# Antibody Fv design against an Acinetobacter DUF4468 domain-containing protein

The target, a DUF4468 domain-containing protein from Acinetobacter: MNKQYILLISLLLAPTVNANLPRTKPLFAQMKNNQLCIFIQDDKASLGYENRAYVYTTNLDELSSRSDDYEKIYYNIEIPKGFKNCISIPLDHIERNKPHDIFIELDKTYSFRICISDKNQIYRVDQSQKCSNELYEVKEQKAQSLLDRIFAKIKEILARLFG

The starting Fv, with its heavy chain (HC) and light chain (LC) each numbered sequentially: VH: EVQLVESGGGLVQPGGSLRLSCAASGFTFSEYKMHWVRQAPGKGLEWVASINLYNGKIYYADSVKGRFTISADTSKNTAYLQMNSLRAEDTAVYYCARDLGPPDEPGLYFFAYWGQGTLVTVSS VL: DIQMTQSPSSLSASVGDRVTITCRASQSIHSFLAWYQQKPGKAPKLLIYSASSLLSGVPSRFSGSRSGTDFTLTISSLQPEDFATYYCQQVYRYPYTFGQGTKVEIK

All structures and binding effects described here are predicted by computation, and none is measured in a laboratory.

1. What happens with HC N52R in CDR-H2 and LC Y92Q in CDR-L3? Predicted affinity decreases sharply, so the starting design remains the baseline. HC N52 only grazes target Q129, while LC Y92 rests against target R66 and hydrogen-bonds to target D69. The variant has no reliable binding position. Arginine may crowd the first site, or glutamine may poorly replace the ring at the second.

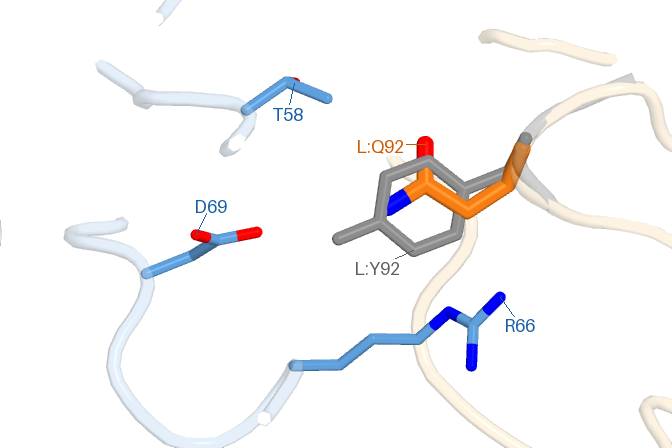
LC Y92Q is overlaid on the baseline pose near target T58, R66 and D69, with the old side chain gray, the new one orange and target residues blue. Here and below, any dashes link polar atoms that lie close in one sampled model; the description keeps to bonds found in a majority of the models.

2. How does the design respond to HC P106F in CDR-H3 and LC Y92K? Predicted affinity is essentially unchanged, and neither change is kept. HC P106 lies against target D101, F103 and S111, whereas phenylalanine meets target T24 instead. LC K92 trades the tyrosine's contacts for a salt bridge to target D69. A ring therefore seems dispensable at LC 92, at least when a positive charge replaces it.

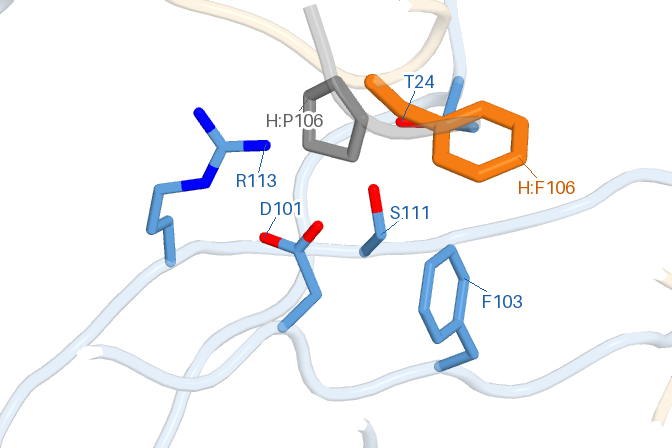
HC P106F is shown with target T24, D101, F103 and S111.

3. What about HC P106L with LC S28T in CDR-L1? This pair scores far below the baseline and is dropped. No dependable pose shows what becomes of the proline's packing or of the hydrogen bond from LC S28 to target E71. Since phenylalanine is tolerated at HC 106, size alone is an unlikely cause. Leucine's shape or threonine's extra methyl group could be responsible.

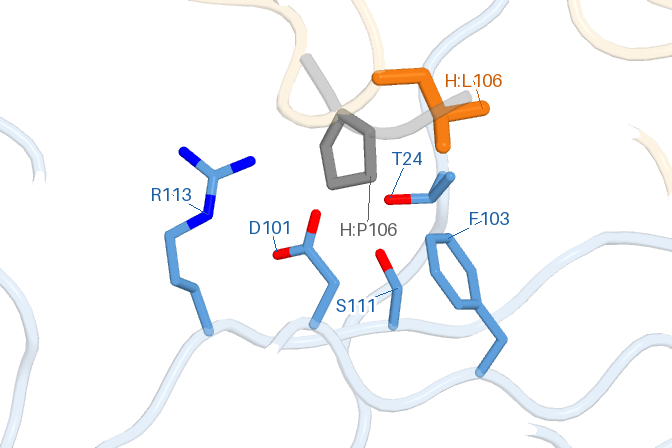
HC P106L is shown with target D101, F103 and S111.

4. What follows from HC D104V in CDR-H3 and LC S31Y in CDR-L1? They are predicted to impair binding severely and are discarded. HC D104 only brushes target R113, but LC S31 hydrogen-bonds to target E105, on a strand. The variant cannot be placed with confidence. Tyrosine may be too large for the serine's site, though valine could also contribute.

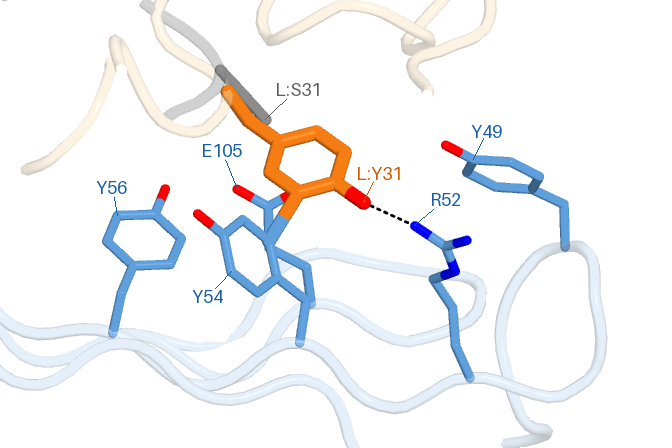
LC S31Y is shown with target Y54, Y56 and E105.

5. What is the effect of HC L100F in CDR-H3 and LC Y49K in the framework? The modelled interface deteriorates badly, so the baseline stands. Both original residues press against target P22, a loop proline whose ring suits nonpolar neighbors. A stiffer phenylalanine or a charged lysine may spoil that fit, but the variant's position is too uncertain to tell.

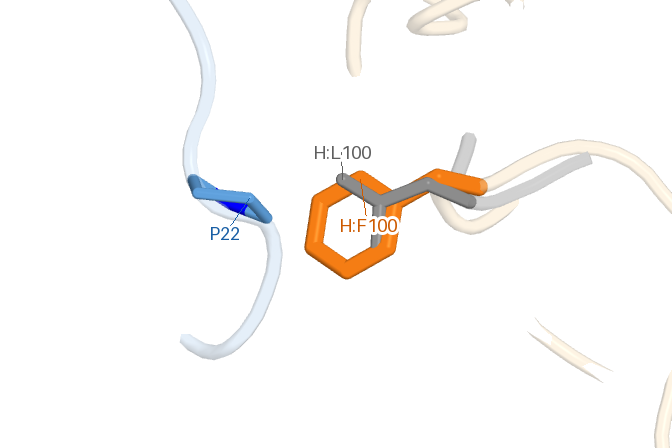
HC L100F is overlaid on the baseline pose beside target P22.

6. How do HC Y59S in CDR-H2 and LC F32L in CDR-L1 fare? Together they are predicted to destabilize the complex greatly, and the pair is set aside. HC Y59 lies against target E62, and LC F32 against target Y56 and F103. Both replacements are smaller and may leave gaps. With no trustworthy pose, this step cannot separate their effects.

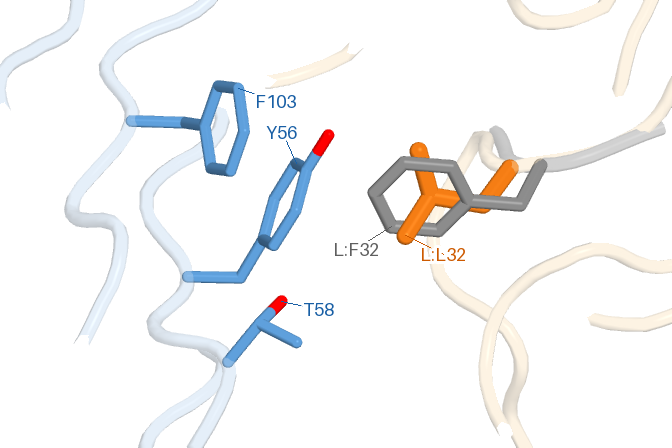
LC F32L is shown with target Y56, T58 and F103.

7. What comes of HC K57N in CDR-H2 and LC H30G in CDR-L1? Predicted affinity decreases steeply, and both are rejected. HC K57 has no lasting target contact, whereas LC H30 hydrogen-bonds to target Y54 and packs against target Y56 and E71. The variant finds no convincing pose. Glycine has no side chain to offer these strand residues, making it the likelier cause.

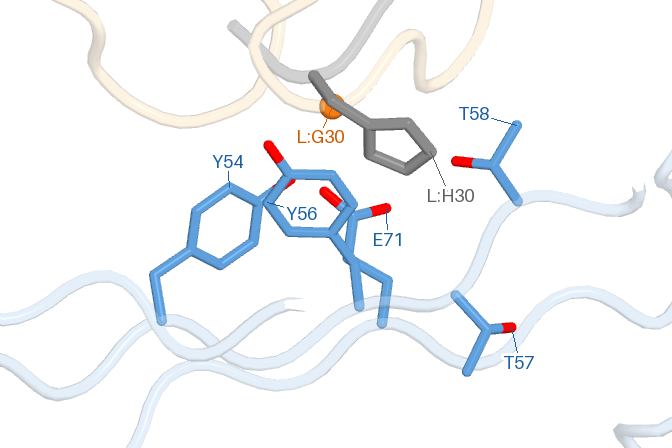
LC H30G is shown with target Y54, Y56 and E71.

8. What do HC Y59K and HC D104G do? The variant scores about level with the baseline, which stays in place. HC K59 preserves the packing on target E62 and adds a salt bridge to it, while HC G104, like the aspartate, makes little contact. This suggests that a long side chain can stand in for the ring at HC 59, and that a new salt bridge does not guarantee a gain.

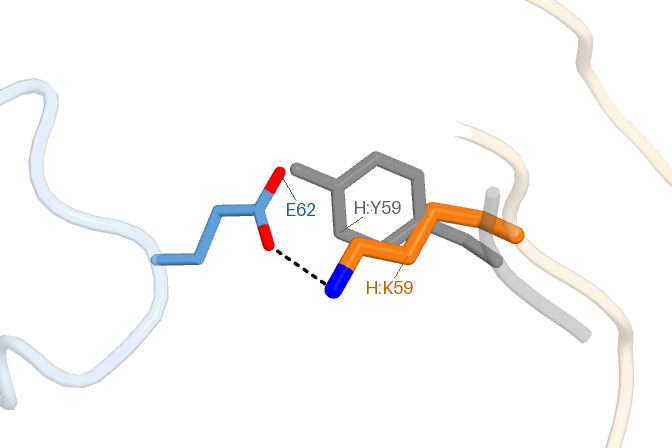
HC Y59K is shown with target E62.

9. What results from HC E105T in CDR-H3 and LC H30K? Predicted affinity increases, and this variant becomes the baseline. HC T105 still packs against target R23, with a hydrogen bond replacing the glutamate's salt bridge. LC K30 loses the histidine's bond to target Y54, but keeps the packing on target Y56 and E71 and forms a salt bridge with the latter. Lysine plausibly suits this site because its long stem packs while its tip meets the acid, although either change could account for the gain.

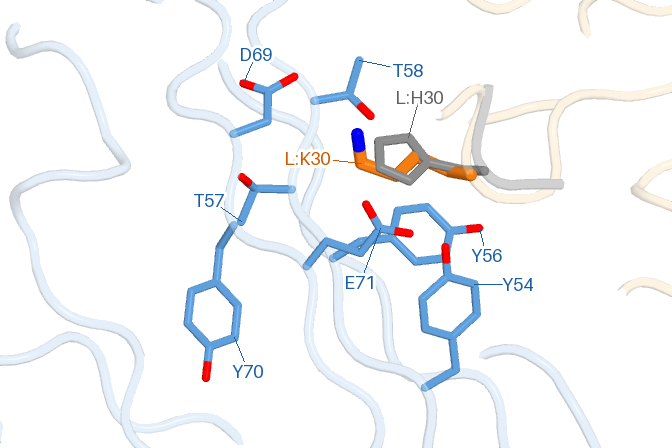
LC H30K is shown with target Y54, Y56, D69 and E71.

10. How does the new baseline respond to HC Y32F in CDR-H1 and LC S31H? The modelled interface deteriorates sharply, and neither change is retained. HC 32 makes no steady target contact before or after. LC H31 packs against target Y54 and Y56 but gives up the serine's hydrogen bond to target E105. Meanwhile, the LC K30 salt bridge moves from target E71 to D69, and LC Y92 loses its bond to target D69. The bulkier histidine probably disturbs this polar network.

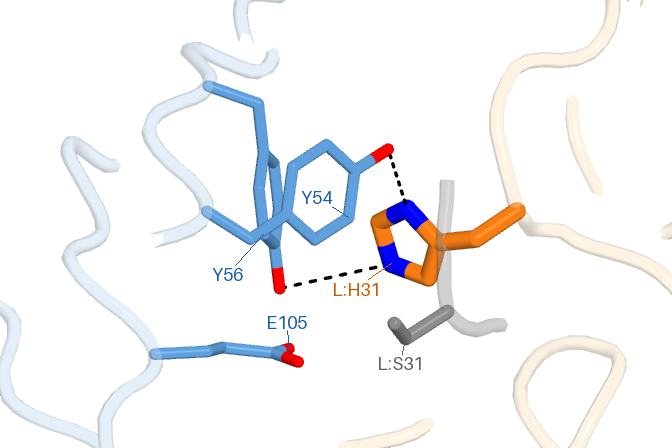
LC S31H is shown with target Y54, Y56 and E105.

11. What happens when LC K30L joins LC S31F? The pair is predicted to impair binding heavily and is not kept. No credible pose emerges, but these nonpolar side chains can supply neither the salt bridge to target E71 nor the hydrogen bond to target E105. Leaving those acids without their partners may explain the loss.

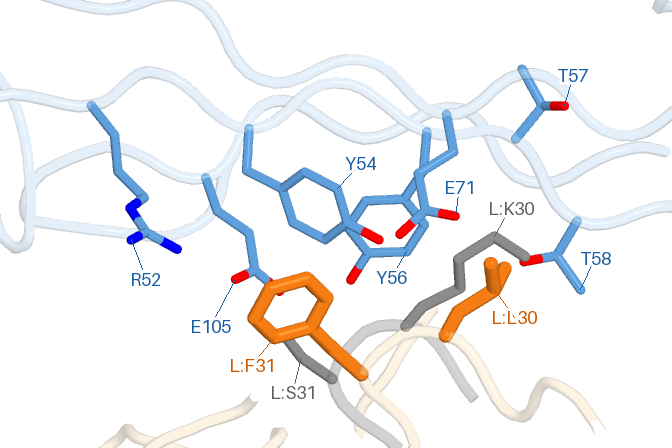
LC K30L and LC S31F are shown with target Y54, Y56, E71 and E105.

12. What about HC G107Y in CDR-H3 with LC K30Y? This design scores far below the baseline and is dropped. HC G107 skims target D101 and F103, where a large ring may not fit. Tyrosine at LC 30 removes the charge that pairs with target E71. Both explanations remain tentative because the variant has no well-defined position.

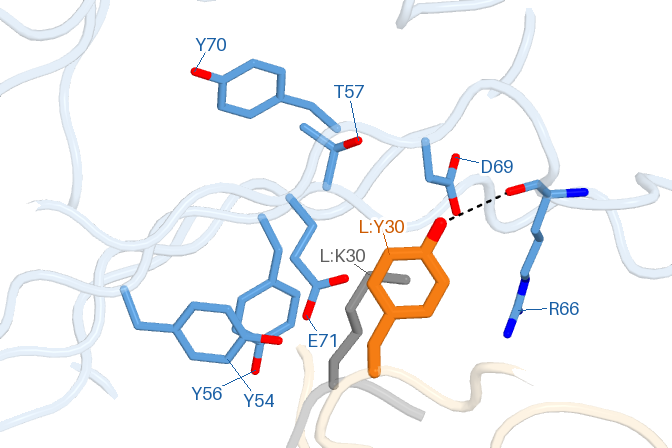
LC K30Y is shown with target Y54, Y56, D69 and E71.

13. How does HC P103I in CDR-H3 combine with LC F32L? The changes are predicted to stabilize the complex, and both enter the baseline. HC I103 keeps the backbone hydrogen bond to target R113, adds one to target Q129 and packs against that glutamine. LC L32 loses the phenylalanine's packing and only grazes target Y56 and T58, so isoleucine seems the likelier source of the gain. Tolerance of LC F32L here also casts suspicion on HC Y59S in step 6, although the baseline differs.

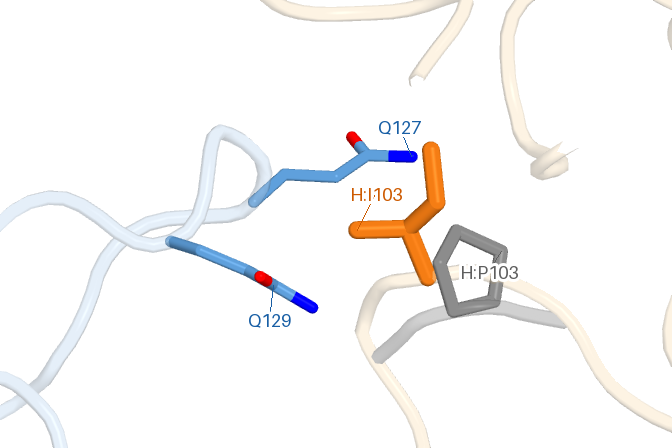
HC P103I is shown with target Q127 and Q129.

14. What is the effect of HC Y54G in CDR-H2 and LC S52R in CDR-L2? The modelled interface improves, and both changes are carried forward. Glycine gives up the tyrosine's packing on target Q127 and S128, and HC I103 loses its backbone bond to target Q129. However, HC N55 now rests against target K130, and HC K57 forms a salt bridge with target D61. LC R52 reaches target Y49, where serine had no steady contact, and LC R66 gains a backbone hydrogen bond with that same residue. Removing the ring may let CDR-H2 settle differently while arginine extends the interface, but their contributions are not separated.

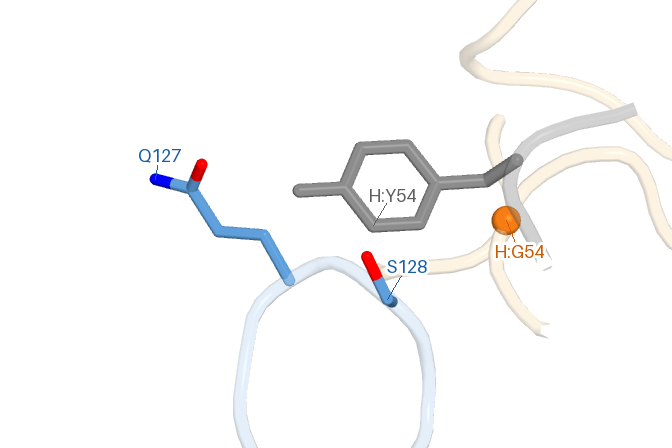
HC Y54G is shown with target Q127 and S128.

The best design overall comes from step 14, with a predicted affinity far above the start and a confidently modelled interface. It carries HC Y54G, P103I and E105T, together with LC H30K, F32L and S52R.

Its sequence is: VH: EVQLVESGGGLVQPGGSLRLSCAASGFTFSEYKMHWVRQAPGKGLEWVASINLGNGKIYYADSVKGRFTISADTSKNTAYLQMNSLRAEDTAVYYCARDLGPIDTPGLYFFAYWGQGTLVTVSS VL: DIQMTQSPSSLSASVGDRVTITCRASQSIKSLLAWYQQKPGKAPKLLIYSARSLLSGVPSRFSGSRSGTDFTLTISSLQPEDFATYYCQQVYRYPYTFGQGTKVEIK

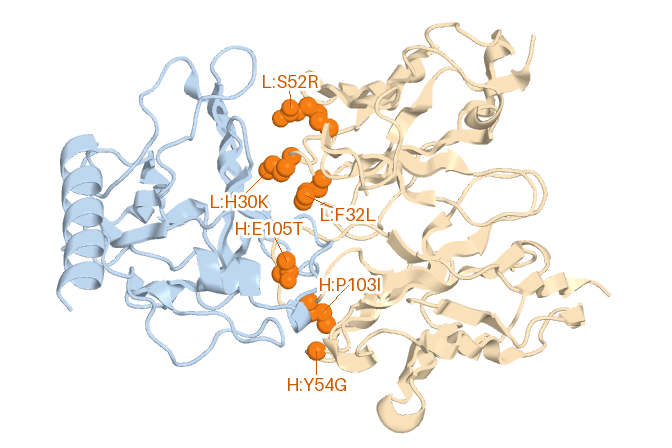
The final complex is shown with the target pale blue, the binder pale orange and the side chains that differ from the start as orange spheres.

The predictions favor polar and positive partners for this target's acids. Around target Y54, Y56, E71 and E105, that means lysine at LC 30, small serines at LC 28 and 31, and the framework arginine LC R66. Target D61 pairs with HC K57, and target D69 with LC Y92 and R93. They also favor nonpolar packing on target L21 and P22, supplied by HC L100, P102 and L108 and LC Y49. Isoleucine at HC 103 suits target Q129, and threonine at HC 105 is enough for target R23. At the edges, the preferred design has glycine at HC 54 and a long arginine at LC 52.

The predictions argue most consistently against rings at LC 31 and against glycine, leucine or tyrosine at LC 30. They also suggest caution with bulk at HC 107 and with shortening HC 59. Because every step pairs two changes, these preferences for single positions remain inferences.